The target was a DUF86 domain-containing protein from the Parcubacteria group, possibly a single domain of a longer chain, and the binder was a 113-residue nanobody.

Target sequence: MSFEKLFVLKKLNQLQDYIDELKDLLDKNSNKAILSNSGKMHIAERLLQLISDIMVDINQHFIKELNLKMVEDFQSTFYTLGDNNILQKKFAIKIAPVVGIRNRLVHRYEELDKKIFVEKLRDNYKDFYKYIKLINKYIKK

Starting nanobody: QVQLVESGGGLVQPGRSLRLSCAASGYIDEDFYTAWYRQAPGKQRELVASINYEGDGDYADSVKGRFTISRDNGKNTVYLQMNSLKPEDTAVYYCNVVGTSYWGQGTQVTVSS

Folding the sequences together gives this model.
Amino acid sequence: MSFEKLFVLKKLNQLQDYIDELKDLLDKNSNKAILSNSGKMHIAERLLQLISDIMVDINQHFIKELNLKMVEDFQSTFYTLGDNNILQKKFAIKIAPVVGIRNRLVHRYEELDKKIFVEKLRDNYKDFYKYIKLINKYIKK
Amino acid sequence: QVQLVESGGGLVQPGRSLRLSCAASGYIDEDFYTAWYRQAPGKQRELVASINYEGDGDYADSVKGRFTISRDNGKNTVYLQMNSLKPEDTAVYYCNVVGTSYWGQGTQVTVSS
């Protein structure tokens, strides 16, 4: 393998820190509390963006360094990792929609359904920890 | 729940060696790397070296050839052998299970004439 292992490990630590911050926010606050407090809502939004962007950075690193099929959109980077057994295929399909949410936060914020955003974040954030585990498993071999 | 305890730091002259230890109390998933970071005052933490369960190590360019990471799985301990120490190696050194919240409290290394 010809990828920069230390680059990936640094990104995994950054990702872990943001996921922990998100988990802490969700553990300490109900969905209603987050939705009714603009500060807490902005923190949740920013953390999702940071988490998504770090995962895409890692995906793009593998695609570049392993000479995998280039893709034009961030969501497809997850599919490429699934096709190359860096991620489990079913998991790659499950997590890839996080990019759609990230794109709304950055480009179409007016279209964001904040209630659905917070609900999905609480229901699915553990997938971000699973991403870390799967990447660790891949790079150790 | 895992606790990590670093030891072996100290004050040494340039060109000398130190060996750091990171003892873990508890189970660490074998899929995860253990790494040494360092942080000088006012600087961001810097990844120095990492090791997988099988003992394969990787190093930052700034320490390659001078530092060696190793592990004893029987003692649940990871080591950092630091040779040819320079003043710029002065920092608090931390061990971490990469991708987890398991960090040690750190051990101070000071390289000064």

The site was largely helical. One stretch of the target presented Lys5, Leu6, Leu9, Lys10 and Asn13, and the C-terminal end added Lys133, Asn136, Lys137, Ile139 and Lys140, giving a lysine-rich surface with hydrophobic patches. Numbering runs sequentially along each chain rather than following an antibody scheme. All structures and binding effects here were computed, not measured.

## Round 1: Tyr33 to His

The takeaway for Tyr33 to His, in CDR1, was that predicted binding improved. Tyr had lain against the target's Lys5, Leu9, Ile139 and Lys140, hydrogen bonding to Lys5 and the Ile139 backbone. His gave up Lys5 and that backbone bond, kept the remaining packing and hydrogen bonded to the target's Asn136. The smaller polar ring probably fitted more comfortably, and this became the running best.

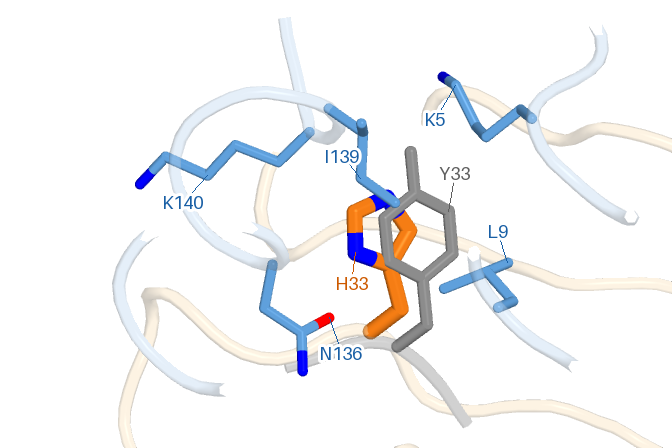
Tyr33 to His, with the old side chain gray, the new one orange, and target residues Lys5, Leu9, Asn136, Ile139 and Lys140 blue. Only one of the repeated predictions is pictured each time, with dashes for its possible hydrogen bonds; the text counts only contacts that most of the models share.

## Round 2: Asp58 to His

For Asp58 to His, the binding outlook was likely strongly negative. This CDR2 aspartate had rested against the target's Lys5 and Leu6, forming a salt bridge with the lysine. With His, the complex could not be modelled reliably. A short acid presumably suited that spot better than a bulkier, mostly neutral ring, and Asp58 stayed.

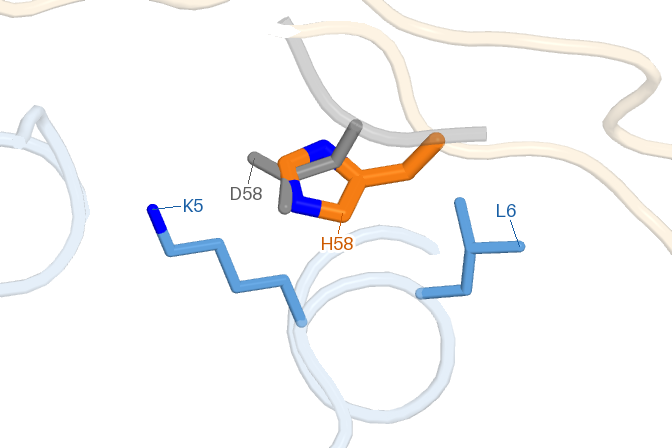
Asp58 to His, with target residues Lys5 and Leu6.

## Round 3: Phe32 to Tyr

The Phe32 to Tyr variant behaved in the model about like the running best. Phe, in CDR1, had touched the target's Lys133 and Asn136, while Tyr kept only Asn136. The binder's His33 traded its Asn136 hydrogen bonds for bonding and packing with the target's Lys5, and the binder's Asp58 stopped packing against that lysine. These shifts apparently cancelled, and the edit was not kept.

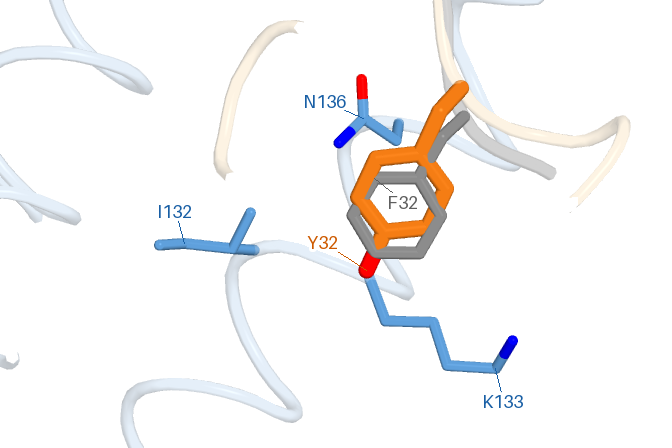
Phe32 to Tyr, with target residues Ile132, Lys133 and Asn136.

## Round 4: Asn96 to Leu

Applied to the running best, Asn96 to Leu was predicted to disfavor binding. This CDR3 asparagine had hydrogen bonded to the target's Asn13, which Leu only grazed. The binder's Tyr37 and Gly99 backbone also lost their bonds to Asn13. A side chain unable to hydrogen bond seemed to unsettle the whole polar network, so Asn96 remained.

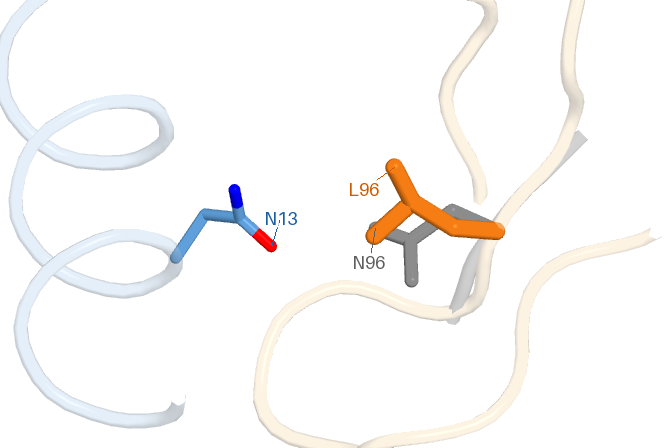
Asn96 to Leu, with target residue Asn13.

## Round 5: Gly99 to Leu

The computed call for Gly99 to Leu was that binding fell sharply. Gly99 had brought the CDR3 backbone close enough to hydrogen bond with the target's Asn13, and the Leu variant found no convincing placement. There may have been no room for a side chain, or the loop may have needed a conformation that glycine adopts easily. Gly99 was retained.

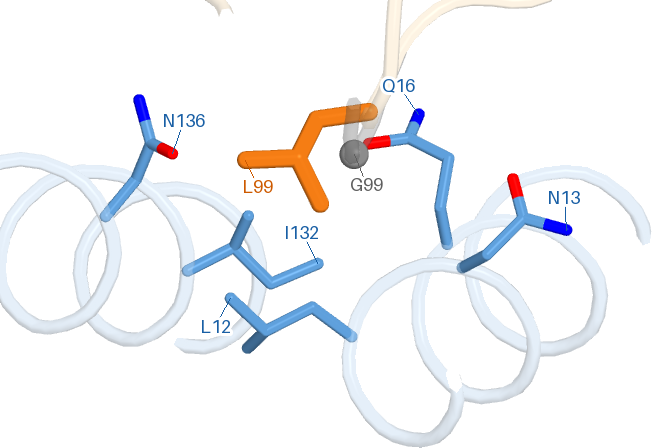
Gly99 to Leu, with target residues Leu12, Asn13, Gln16, Ile132 and Asn136.

## Round 6: His33 to Trp, Gly99 to Asn, Ser101 to Ile

Taken together, His33 to Trp, Gly99 to Asn and Ser101 to Ile made predicted binding deteriorate severely. No dependable complex emerged. His33 had sat against the target's Leu9, Ile139 and Lys140, Gly99 had bonded to its Asn13, and Ser101 in CDR3 had brushed its Gln16 and Asp20. Every edit added bulk, so crowding was plausible, but none could be singled out. All were discarded.

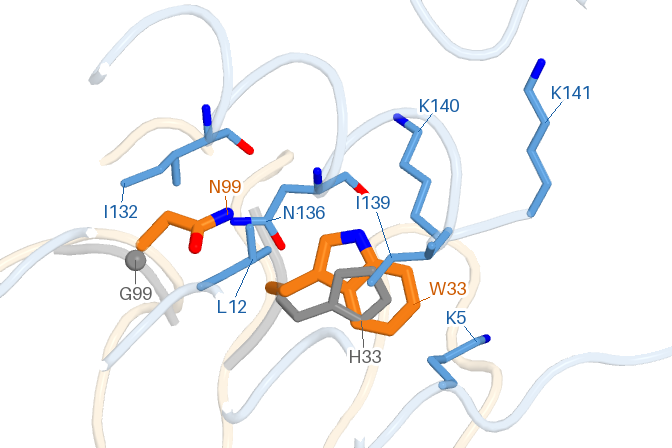
His33 to Trp and Gly99 to Asn, laid onto the earlier design's pose, with target residues including Lys5, Leu12, Asn136, Ile139 and Lys140.

## Round 7: Ser50 to Arg

The binding outlook for Ser50 to Arg was likely very poor. Ser50, in CDR2, had sat at the fringe of the target's Leu6 and Leu9, and with Arg the model could not settle on a binding mode. A long cation probably fitted badly beside those leucines and the nearby lysines. Ser50 stayed.

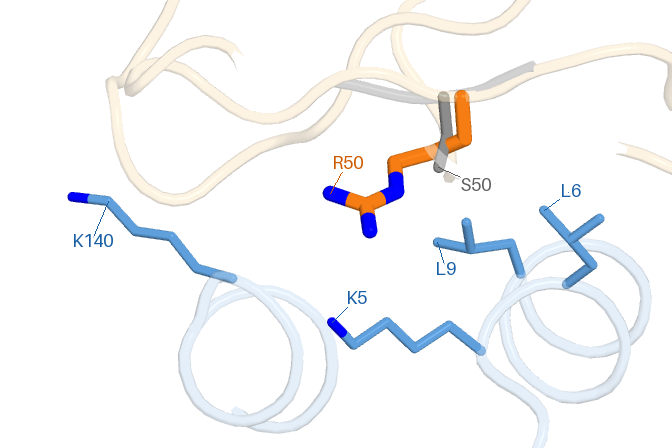
Ser50 to Arg, with target residues Lys5, Leu6, Leu9 and Lys140.

## Round 8: Asn52 to Gly

The Asn52 to Gly variant was predicted to bind about as well as the running best. Asn, in CDR2, had leaned on the target's Lys140 and hydrogen bonded to its backbone, whereas Gly made only glancing contact. That bond near the chain's end seemed to contribute little. With nothing gained, Asn52 was kept.

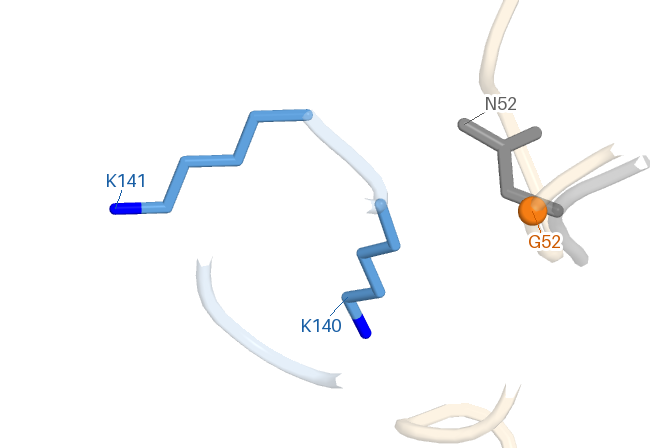
Asn52 to Gly, with target residues Lys140 and Lys141.

## Round 9: Phe32 to Trp, Val98 to Ser, Thr100 to Val

Applied together, Phe32 to Trp, Val98 to Ser and Thr100 to Val strongly disfavored modelled binding. The variant's placement was too uncertain to read. Phe32 had contacted the target's Lys133 and Asn136. In CDR3, Val98 had covered the target's Leu9 and bonded through its backbone to Asn136, while Thr100 had skimmed Asn13 and Gln16. Losing hydrophobic cover over Leu9 was one possible cause, though it was not isolated. The set was dropped.

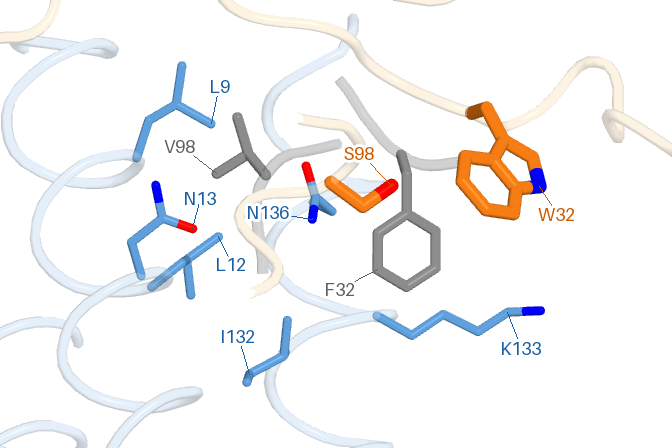
Phe32 to Trp and Val98 to Ser, laid onto the earlier design's pose, with target residues including Leu9, Asn13, Lys133 and Asn136.

## Round 10: Phe32 to Thr

For Phe32 to Thr, the call was that predicted binding went down. Thr lost the target's Lys133 and scarcely reached Asn136. On the binder, Asp29 lost its salt bridge to the target's Lys133 and His33 its bonds to Asn136, although Asp31 and His33 gained packing against Lys140 and Lys5, respectively. The short, branched side chain may have shifted CDR1 unfavorably, and it was not adopted.

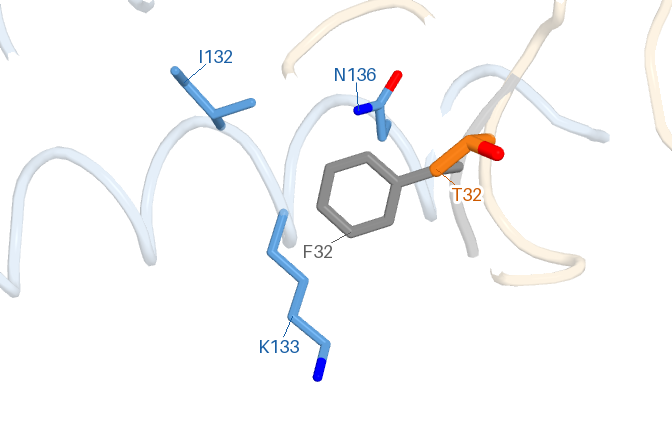
Phe32 to Thr, with target residues Ile132, Lys133 and Asn136.

## Round 11: Glu30 to Arg, Phe32 to Tyr, Asp56 to Ser

The takeaway for Glu30 to Arg, Phe32 to Tyr and Asp56 to Ser was improved binding in the model. Glu30 in CDR1 and Asp56 in CDR2 had only brushed the target's Lys140, and their replacements made no lasting contact. Tyr32 again kept only the target's Asn136, and the binder's His33 again swapped Asn136 for Lys5. Packing against the target's Lys140 passed from the binder's Asn52 to its Asp31.

Tyr32 alone had been neutral, so the gain probably involved the other edits, but the contacts did not explain it. All three were carried forward.

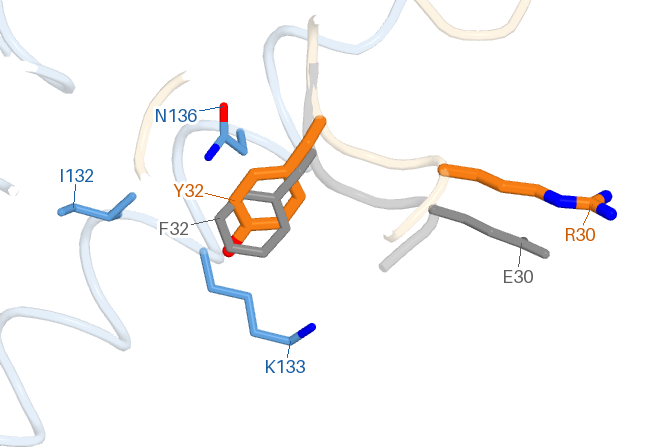
Phe32 to Tyr and Glu30 to Arg, with target residues Ile132, Lys133 and Asn136.

## Round 12: Ser101 to Gly

Ser101 to Gly had a likely positive binding outlook. Ser had made marginal contact with the target's Gln16 and Asp20, and Gly only grazed Gln16. Next door, however, the binder's Thr100 gained a backbone hydrogen bond to Gln16. Removing the side chain probably let CDR3 settle against the helix, and this became the running best.

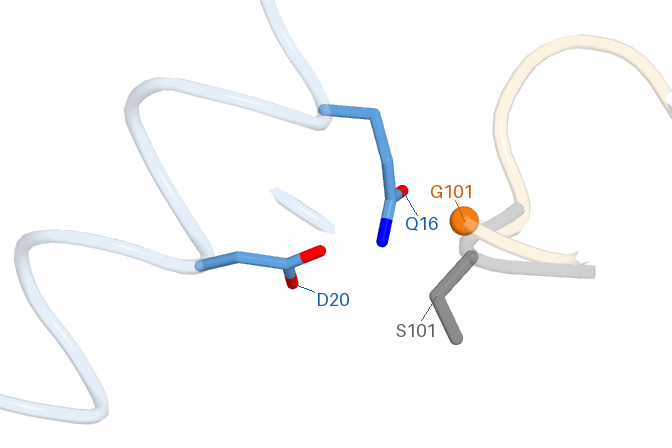
Ser101 to Gly, with target residues Gln16 and Asp20.

## Round 13: His33 to Thr, Tyr59 to Asn

The variant with His33 to Thr and Tyr59 to Asn behaved as a weaker binder in the prediction. His had bonded to the target's Lys5 and nestled against Lys5, Leu9, Ile139 and Lys140, but Thr reached only Leu9. Position 59, in CDR2, stayed at the edge of the target's Leu6, and the binder's Tyr32 picked up contact with Lys133. An underfilled position 33 seemed the likelier cause, though the edits were not separated. Neither was kept.

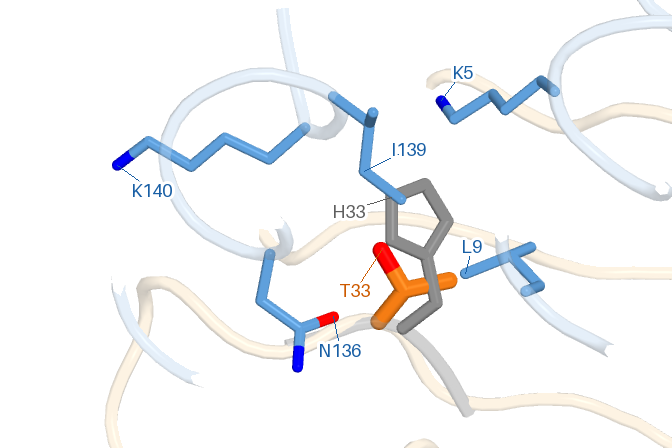
His33 to Thr, with target residues Lys5, Leu9, Asn136, Ile139 and Lys140.

## Round 14: Tyr32 to Glu, Tyr59 to Pro

Applied to the running best, Tyr32 to Glu with Tyr59 to Pro was predicted to favor binding. Glu made lighter contact with the target's Asn136 than Tyr had, and position 59 still only brushed its Leu6, so the contacts offered no explanation. Glu may have suited the surrounding lysines, or Pro may have stiffened the backbone. Both were carried forward.

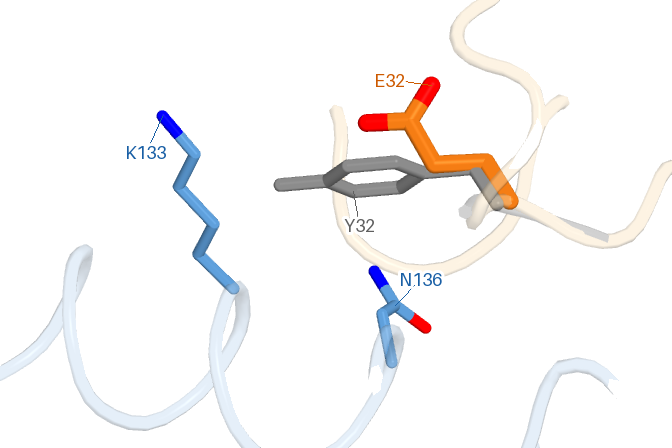
Tyr32 to Glu, with target residues Lys133 and Asn136.

## Round 15: His33 to Tyr

The call for the reversion His33 to Tyr was that computed binding dropped steeply. Yet Tyr kept the hydrogen bond to the target's Lys5 and the packing against Lys5, Leu9, Ile139 and Lys140, and even added a bond to the Ile139 backbone. The contacts did not account for the loss; perhaps the longer ring fitted only with strain. The preference matched the first round, and His33 stayed.

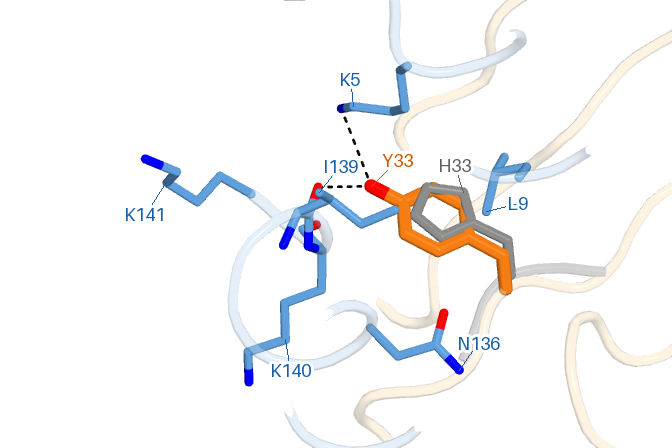
His33 to Tyr, with target residues including Lys5, Leu9, Ile139 and Lys140.

## Round 16: Asp31 to Gly, Ser50 to Arg

With Asp31 to Gly and Ser50 to Arg, the takeaway was a large deterioration in predicted binding. No trustworthy complex was found. Asp31, in CDR1, had lain against the target's Lys137 and Lys140 and formed a salt bridge with the latter, while Ser50 had bordered its Leu6 and Leu9. Arg50 alone had already been very damaging, so the cost of losing Asp31 remained unknown. Both edits were discarded.

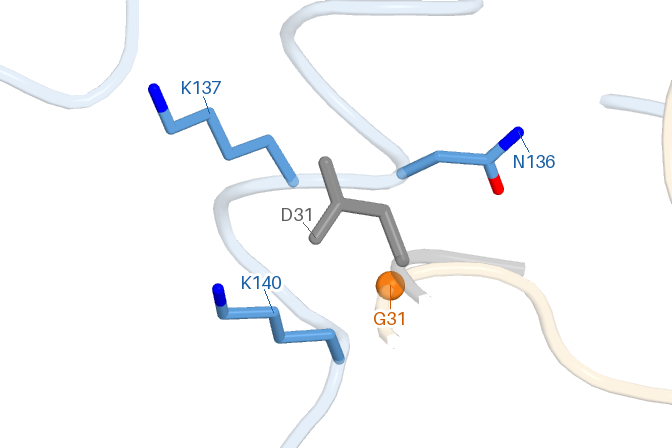
Asp31 to Gly, laid onto the earlier design's pose, with target residues Asn136, Lys137 and Lys140.

## Round 17: Glu32 to Lys, Asp58 to Glu

For Glu32 to Lys with Asp58 to Glu, the binding outlook was likely strongly negative. The contacts hardly changed, with position 32 still grazing the target's Asn136 and position 58 still resting on its Leu6. Lys32 may have been repelled by the target's lysines, or the longer Glu58 may have fitted poorly, but the pair could not be disentangled. The running best stood.

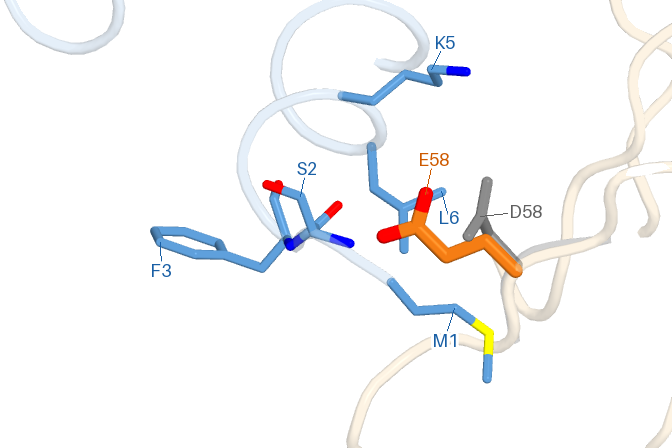
Asp58 to Glu, with target residues including Phe3, Lys5 and Leu6.

## Round 18: Arg30 to Glu, Gly99 to Asn, Gly101 to Gln

The variant with Arg30 to Glu, Gly99 to Asn and Gly101 to Gln was predicted to be a badly compromised binder. It could not be placed with any certainty. Arg30 had been only loosely near the target's Lys140, Gly99 had bonded to its Asn13, and Gly101 had skirted its Gln16 and Asp20. Filling both CDR3 glycine positions plausibly obstructed the loop's approach, although no edit was isolated. None was kept.

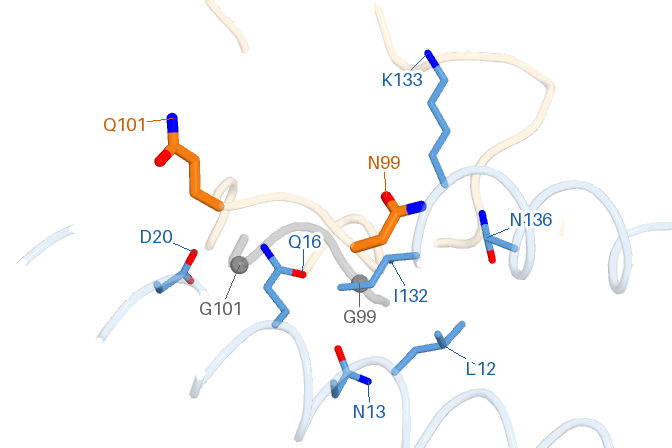
Gly99 to Asn and Gly101 to Gln, with target residues including Leu12, Asn13, Gln16 and Asp20.

## The final design and the target's preferences

The overall best came from round 14 and carried Arg30, Glu32, His33, Ser56, Pro59 and Gly101. It was predicted to bind far better than the starting nanobody, with a confidently modelled interface.

Final nanobody: QVQLVESGGGLVQPGRSLRLSCAASGYIDRDEHTAWYRQAPGKQRELVASINYEGSGDPADSVKGRFTISRDNGKNTVYLQMNSLKPEDTAVYYCNVVGTGYWGQGTQVTVSS

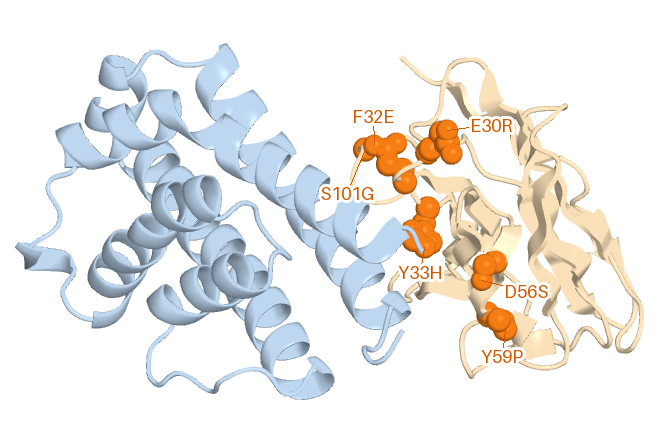
The whole final complex, with the target pale blue, the binder pale orange, and side chains that differ from the start as orange spheres.

The predictions favored a medium-sized polar ring at binder position 33, where His spanned the target's Lys5, Leu9, Ile139 and Lys140. They also favored keeping the binder's Tyr37, Asn96 and Gly99 backbone hydrogen bonded to the target's Asn13, with glycine at both 99 and 101. A short acid suited position 58, and a small residue suited position 50.

Other contacts in the final model were not tested individually. The binder's Val98 and Leu47 covered the target's Leu9 and Leu6, respectively, while its Asp31 and Arg45 formed salt bridges with the target's Lys140 and Asp17. The binder's Asn52 appeared dispensable.

The predictions argued against Tyr at 33, Thr at 32, Leu at 96 or 99, Arg at 50 and His at 58. Lys at 32 and Thr or Trp at 33 were suspect, but appeared only alongside other edits. Overall, the models favored compact side chains and a close CDR3 backbone approach, and neither extra contacts nor extra negative charge was a dependable guide on this lysine-rich surface.